A minibinder against a Flavobacteriales ClpS protein

The surface this binder covers is one face of a helix and a neighbouring stretch of loop and strand, with exposed hydrophobic side chains bordered by lysines. It belongs to the adaptor protein ClpS core domain-containing protein of a Flavobacteriales bacterium. The 66-residue minibinder lays its first and third helices across it.

Target sequence: MEYTPEFSSHKNKTNIKTKSLILLNDNFNDFDYVIDCLVLVCNLTPLQSEQLAYITHYKGKSIIKSGSFLDMINLKKDLTIYGLKLEIQ

Starting binder: QNNNSMSAEEQFEELAERFEEAEEEGGDGFDEILEAVAKLAEEEEDPFLRFKIAELIEEIREDLSQ

Predicted structure:
């Protein structure tokens, strides 16, 4: 099952389109490395990052951030440079 | 319309914001935005910015195909 951060629900006014940045499971990166990347790049807490890494491992993917498309592109670029696999939806 | 003093990164950010606004407003002007983004891609040599530009191009093309 996919984990969805609760802060991304309905905030808003009607017209802001929110995108989700989704981390995909990979077989190349150590668990602790993935956690460290999420803390460094996404400014998540270590606890949040560990939970998301677990969800990604067990469910194949998890939503790690939501926000504007520009912000999601910037995060996807940075995390891809660190070797992680991501999608924006 | 053109601010030749803007950096390539600032130009990318403006185009991404124009795309987001166009999506929110019901999807008009995507062809013009795509053309501007493609011109930026042709001129830009920084591989990190080119990665982001390619991502934006893919998203615009997906919306155009709907």
């Amino acid at each position: 099952m996919e984990y969805t951060p609760e802060f991304s629900s309905h905030k808003n006014k009607t017209n802001i389109k929110t995108k989700s940045l989704i981390l995909l499971n990979d077989n190349f990166n150590d668990f602790d490395y993935v956690i460290d990347c999420l803390v460094l790049v996404c400014n998540l807490t270590p606890l949040q990052s560990e939970q998301l890494a677990y969800i990604t491992h067990y469910k194949g993917k998890s939503i790690i951030k939501s926000g504007s498309f520009l912000d999601m592109i910037n995060l996807k670029k940075d995390l891809t440079i660190y070797g992680l696999k991501l999608e924006i939806q | 319309q053109n601010n030749n003093s803007m950096s390539a990164e600032e130009q990318f950010e403006e185009l991404a914001e124009r795309f987001e606004e166009a999506e929110e407003e019901g999807g008009d002007g995507f062809d013009e935005i795509l053309e501007a983004v493609a011109k930026l891609a042709e001129e830009e040599e920084d591989p990190f910015l080119r990665f982001k530009i390619a991502e934006l191009i893919e998203e615009i093309r997906e919306d155009l195909s709907q």

Every structure and outcome here comes from computation, and none has been measured in an experiment.

At the start, binder F12 rests on target L70 and I73, while binder F19, E20, L56 and E59 surround target F69. Binder F48, F51, K52 and E55 follow the target helix from I73 to I81, and binder E23 and E24 meet the stretch from target N15 to K19. Each step edits the parent sequence, meaning the best binder so far, and is judged against it.

The first step, D28P, leaves predicted affinity about where it was. This binder loop position makes no steady contact with the target as either aspartate or proline, and it seems to tolerate the stiffer residue without profiting from it. The parent sequence stays.

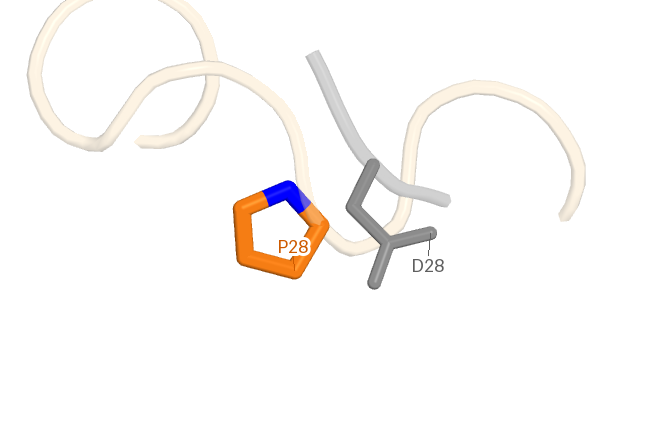
D28P, with the old side chain in gray and the new in orange; target residues, blue in close-ups, are too distant to appear here. Only one of the repeated predictions is pictured each time, with dashes for its possible hydrogen bonds; the description keeps to bonds found in a majority of the models.

F12L is predicted to weaken binding. The phenylalanine lies against target L70 and I73, and with leucine the binder can no longer be placed reliably. Leucine is still hydrophobic, so the patch probably needs the size or flat face of the ring.

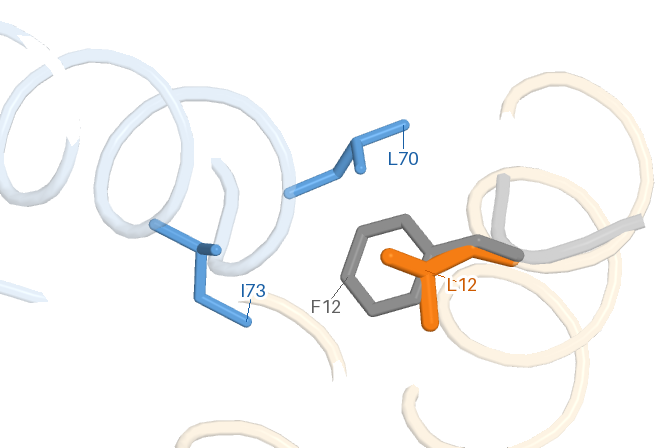
F12L overlaid on the parent's pose, beside target L70 and I73.

With E24A+K52A, the modelled interaction gets weaker. Binder E24 touches target N15 and I16 and hydrogen-bonds to the backbone of K17, while binder K52 lies along target I73, N74 and K77 and hydrogen-bonds to N74. The double alanine variant has no dependable pose, and this step alone cannot divide the blame.

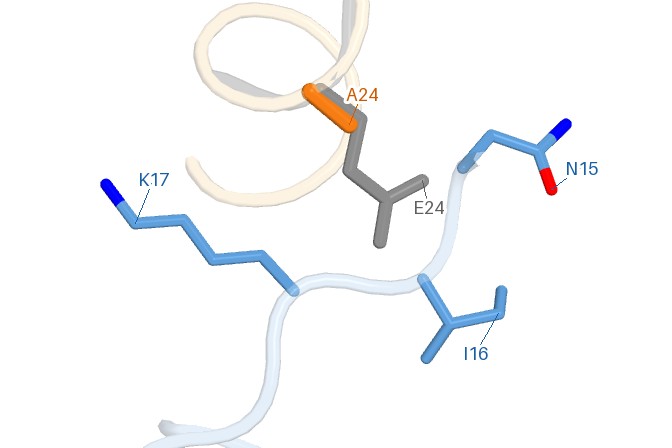
E24A overlaid on the parent's pose, with target N15, I16 and K17.

F19I+E23I is predicted to destabilize the complex. It removes both an aromatic ring that meets target F69 and a carboxylate that pairs with target K17 and K19, and the docking becomes uncertain. Either loss could matter, as could putting two beta-branched residues into a helix.

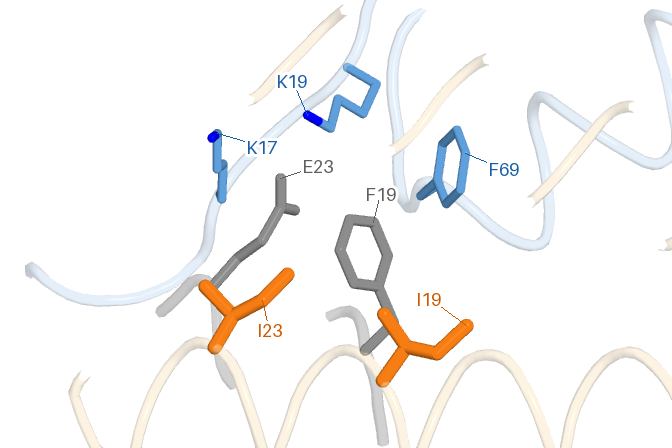
F19I+E23I superposed on the parent's pose, near target K17, K19 and F69.

Predicted affinity falls with K52E. Lysine offers a hydrocarbon stem to the target helix and an amine to target N74, whereas the glutamate variant has no clear placement. A shorter, acidic side chain presumably cannot reproduce that combination, even with target lysines nearby.

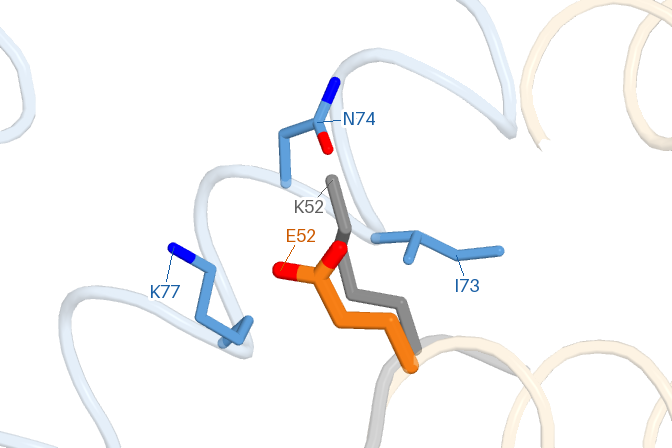
K52E overlaid on the parent's pose, facing target I73, N74 and K77.

The F12I+E17L variant is predicted to bind more weakly. Binder E17 only grazes target L70, while F12 sits firmly on L70 and I73, and the variant's position is unresolved. Losing the ring is a plausible cause given F12L, although E17L may contribute. The starting binder is still the parent sequence.

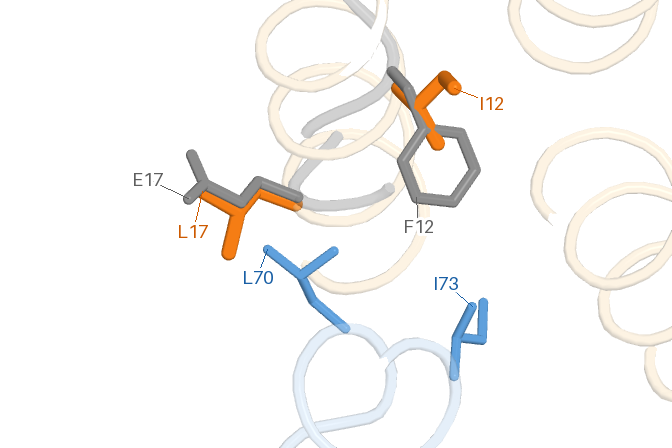
F12I+E17L superposed on the parent's pose, with target L70 and I73.

E24A on its own is predicted to strengthen binding greatly, and it enters the parent sequence. Alanine gives up the hydrogen bond to the backbone of target K17 but keeps the packing on N15 and I16, and binder E20 now reaches target I16 too. A small, helix-favoring residue may let this loop settle more comfortably against the binder. The result also points to K52A as the damaging half of the earlier pair.

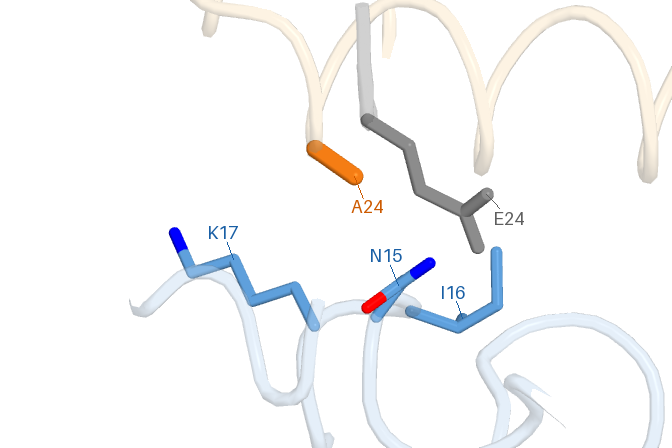
E24A against target N15, I16 and K17.

K52S makes the modelled interaction much weaker. Serine is too short to span target I73, N74 and K77 as lysine does, and no trustworthy pose emerges. Together with the alanine and glutamate variants, this suggests that the site needs lysine's reach and its hydrogen bond.

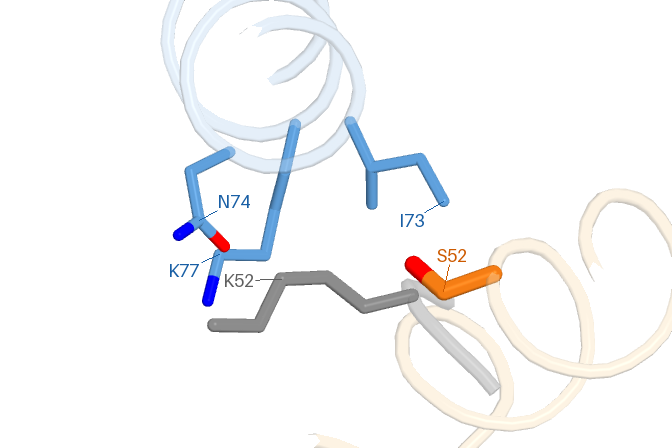
K52S beside target I73, N74 and K77.

Predicted affinity falls sharply with E9L. Binder E9 only brushes target N74, yet the leucine variant cannot be docked with confidence. The contacts do not explain so large an effect.

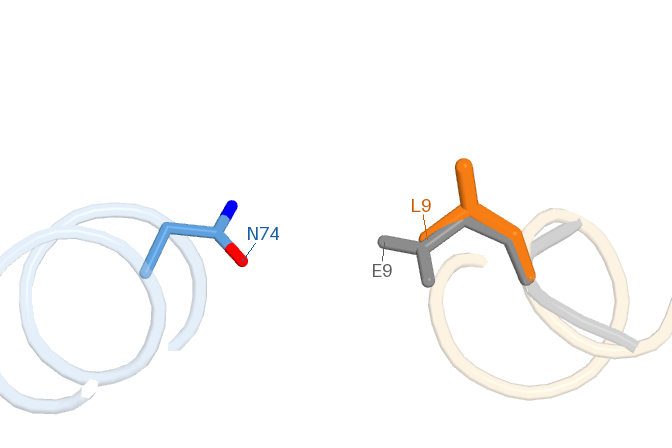
E9L overlaid on the parent's pose, near target N74.

E23A+E55Q is predicted to destabilize the complex severely. In the parent, binder E23 leans on target K17 and forms a salt bridge with K19, while binder E55 leans on target I73 and K76 and pairs with the latter. With both charges gone, the binding mode is uncertain. Poorer complementarity to the lysine border is a likely reason, but neither edit is isolated.

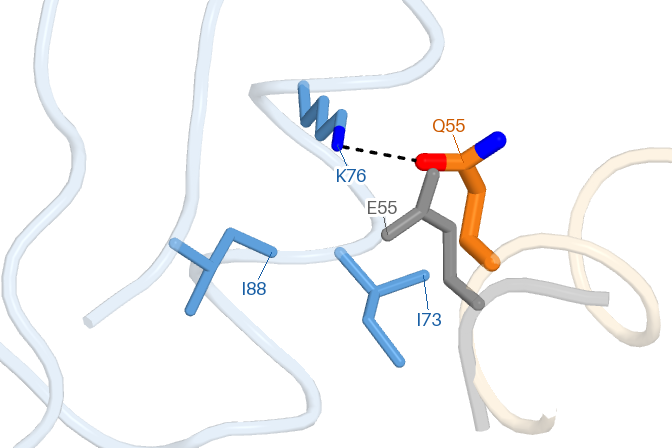
E55Q with target I73, K76 and I88.

The L56F variant is predicted to bind far more weakly. Leucine fits against target F69, and phenylalanine leaves the binder without a reliable placement. Several binder side chains already gather around that target ring, so there may be no room for a larger, more rigid one.

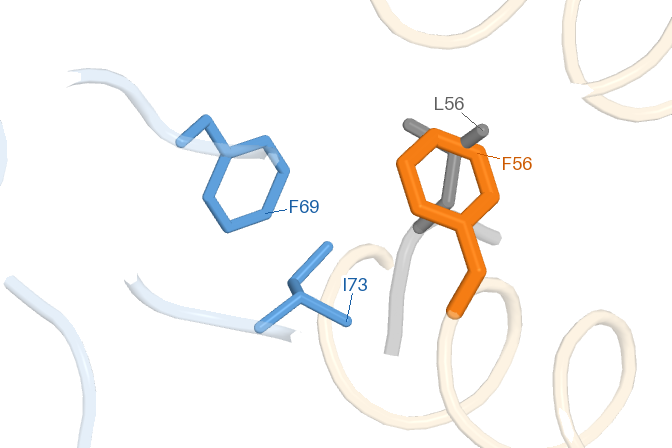
L56F next to target F69 and I73.

E17F is predicted to weaken binding. Where glutamate skims target L70, the new ring rests on target K13, and binder A16 loses its contact with target L70. The new peripheral contact may come at the expense of the fit on the central patch.

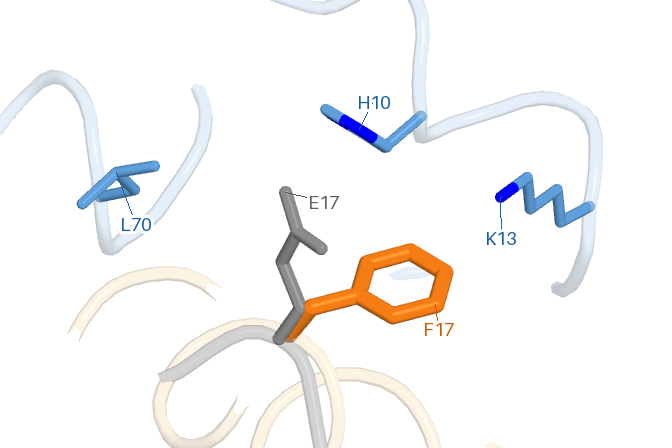
E17F with target H10, K13 and L70.

E23W leaves the modelled interaction essentially unchanged and is not kept. Tryptophan trades the salt bridge to target K19 for packing along N15, I16 and K17. Binder F19 and E59 gain contacts with target K17, including a salt bridge from E59, while binder E20 loses its packing on target I16 and F69. Gains and losses appear to cancel, so the charge at binder position 23 looks replaceable.

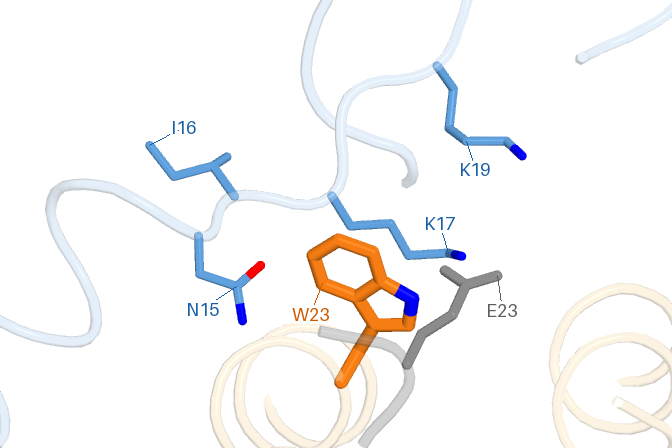
E23W alongside target N15, I16, K17 and K19.

Predicted affinity rises with A38E, which joins E24A in the parent sequence. The position lies on the binder's second helix, and neither residue touches the target steadily, so contacts do not account for the gain. Extra negative charge might suit the lysine-rich site from a distance.

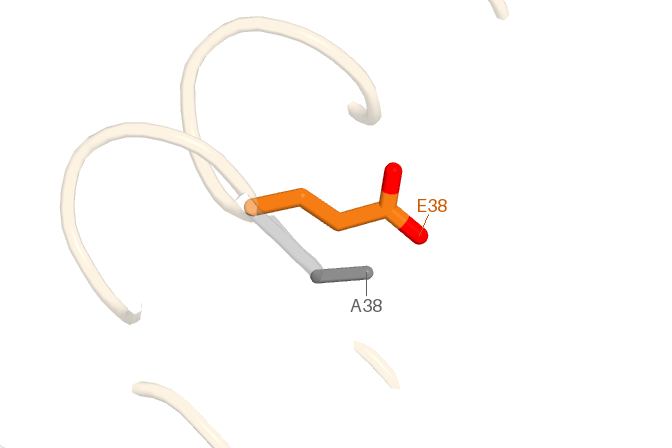
A38E, with no target residue near enough to draw.

E17D is predicted to weaken binding greatly. Aspartate keeps the charge and loses only a glancing touch on target L70, which hardly explains the drop. It is a poorer helix former than glutamate, and both this edit and E17F may disturb how the first helix sits on the target.

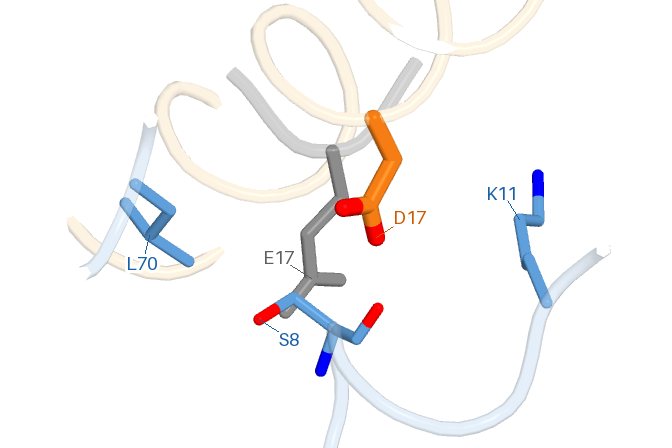
E17D with target S8, K11 and L70.

F30L+A54E is predicted to stabilize the complex, and both edits are carried forward. Binder positions 30 and 54, on the second and third helices, have no lasting target contact before or after. The effect is presumably indirect, through internal packing or overall charge, and cannot be assigned to either edit.

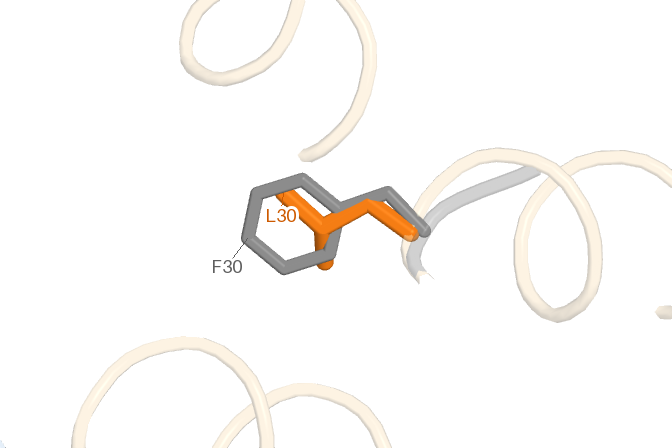
F30L, with no target residue within drawing distance.

The best design overall is E24A+F30L+A38E+A54E, which has a confidently modelled interface and is predicted to bind far more tightly than the start.

Final binder: QNNNSMSAEEQFEELAERFEEAEAEGGDGLDEILEAVEKLAEEEEDPFLRFKIEELIEEIREDLSQ

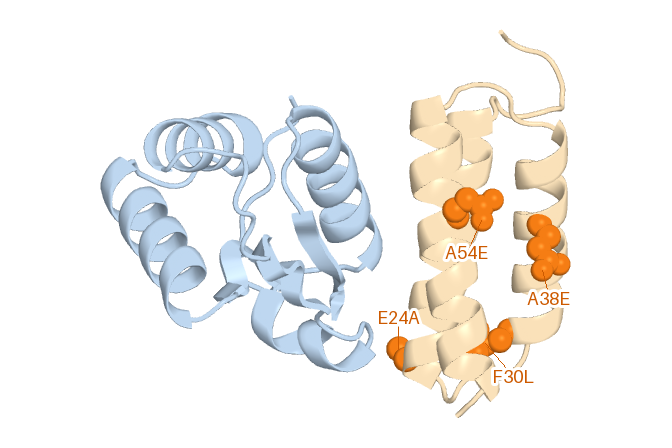
The final complex, with the target pale blue, the binder pale orange and side chains that differ from the start as orange spheres.

The predictions favor a binder that covers target F69, L70 and I73 with closely fitted hydrophobic side chains: an aromatic ring at binder position 12, leucine rather than phenylalanine at 56 and, less certainly, phenylalanine at 19. Binder F48 and F51 extend that cover toward target T80 and I81, and binder E20 hydrogen-bonds to the backbone of target F69 and L70, though none of these three is varied. Binder position 52 calls for lysine, which both lies along the target helix and bonds to N74, and position 24 does better with alanine than glutamate against the target loop.

Around that centre, the favored design answers target K19 and K76 with binder E23, E59 and E55, and carries extra glutamates away from the interface. The predictions argue against shortening binder K52, removing the F12 ring or neutralizing E23 and E55 together. They also favor keeping glutamate at binder positions 9 and 17, where substitutions are costly even though these residues scarcely reach the target.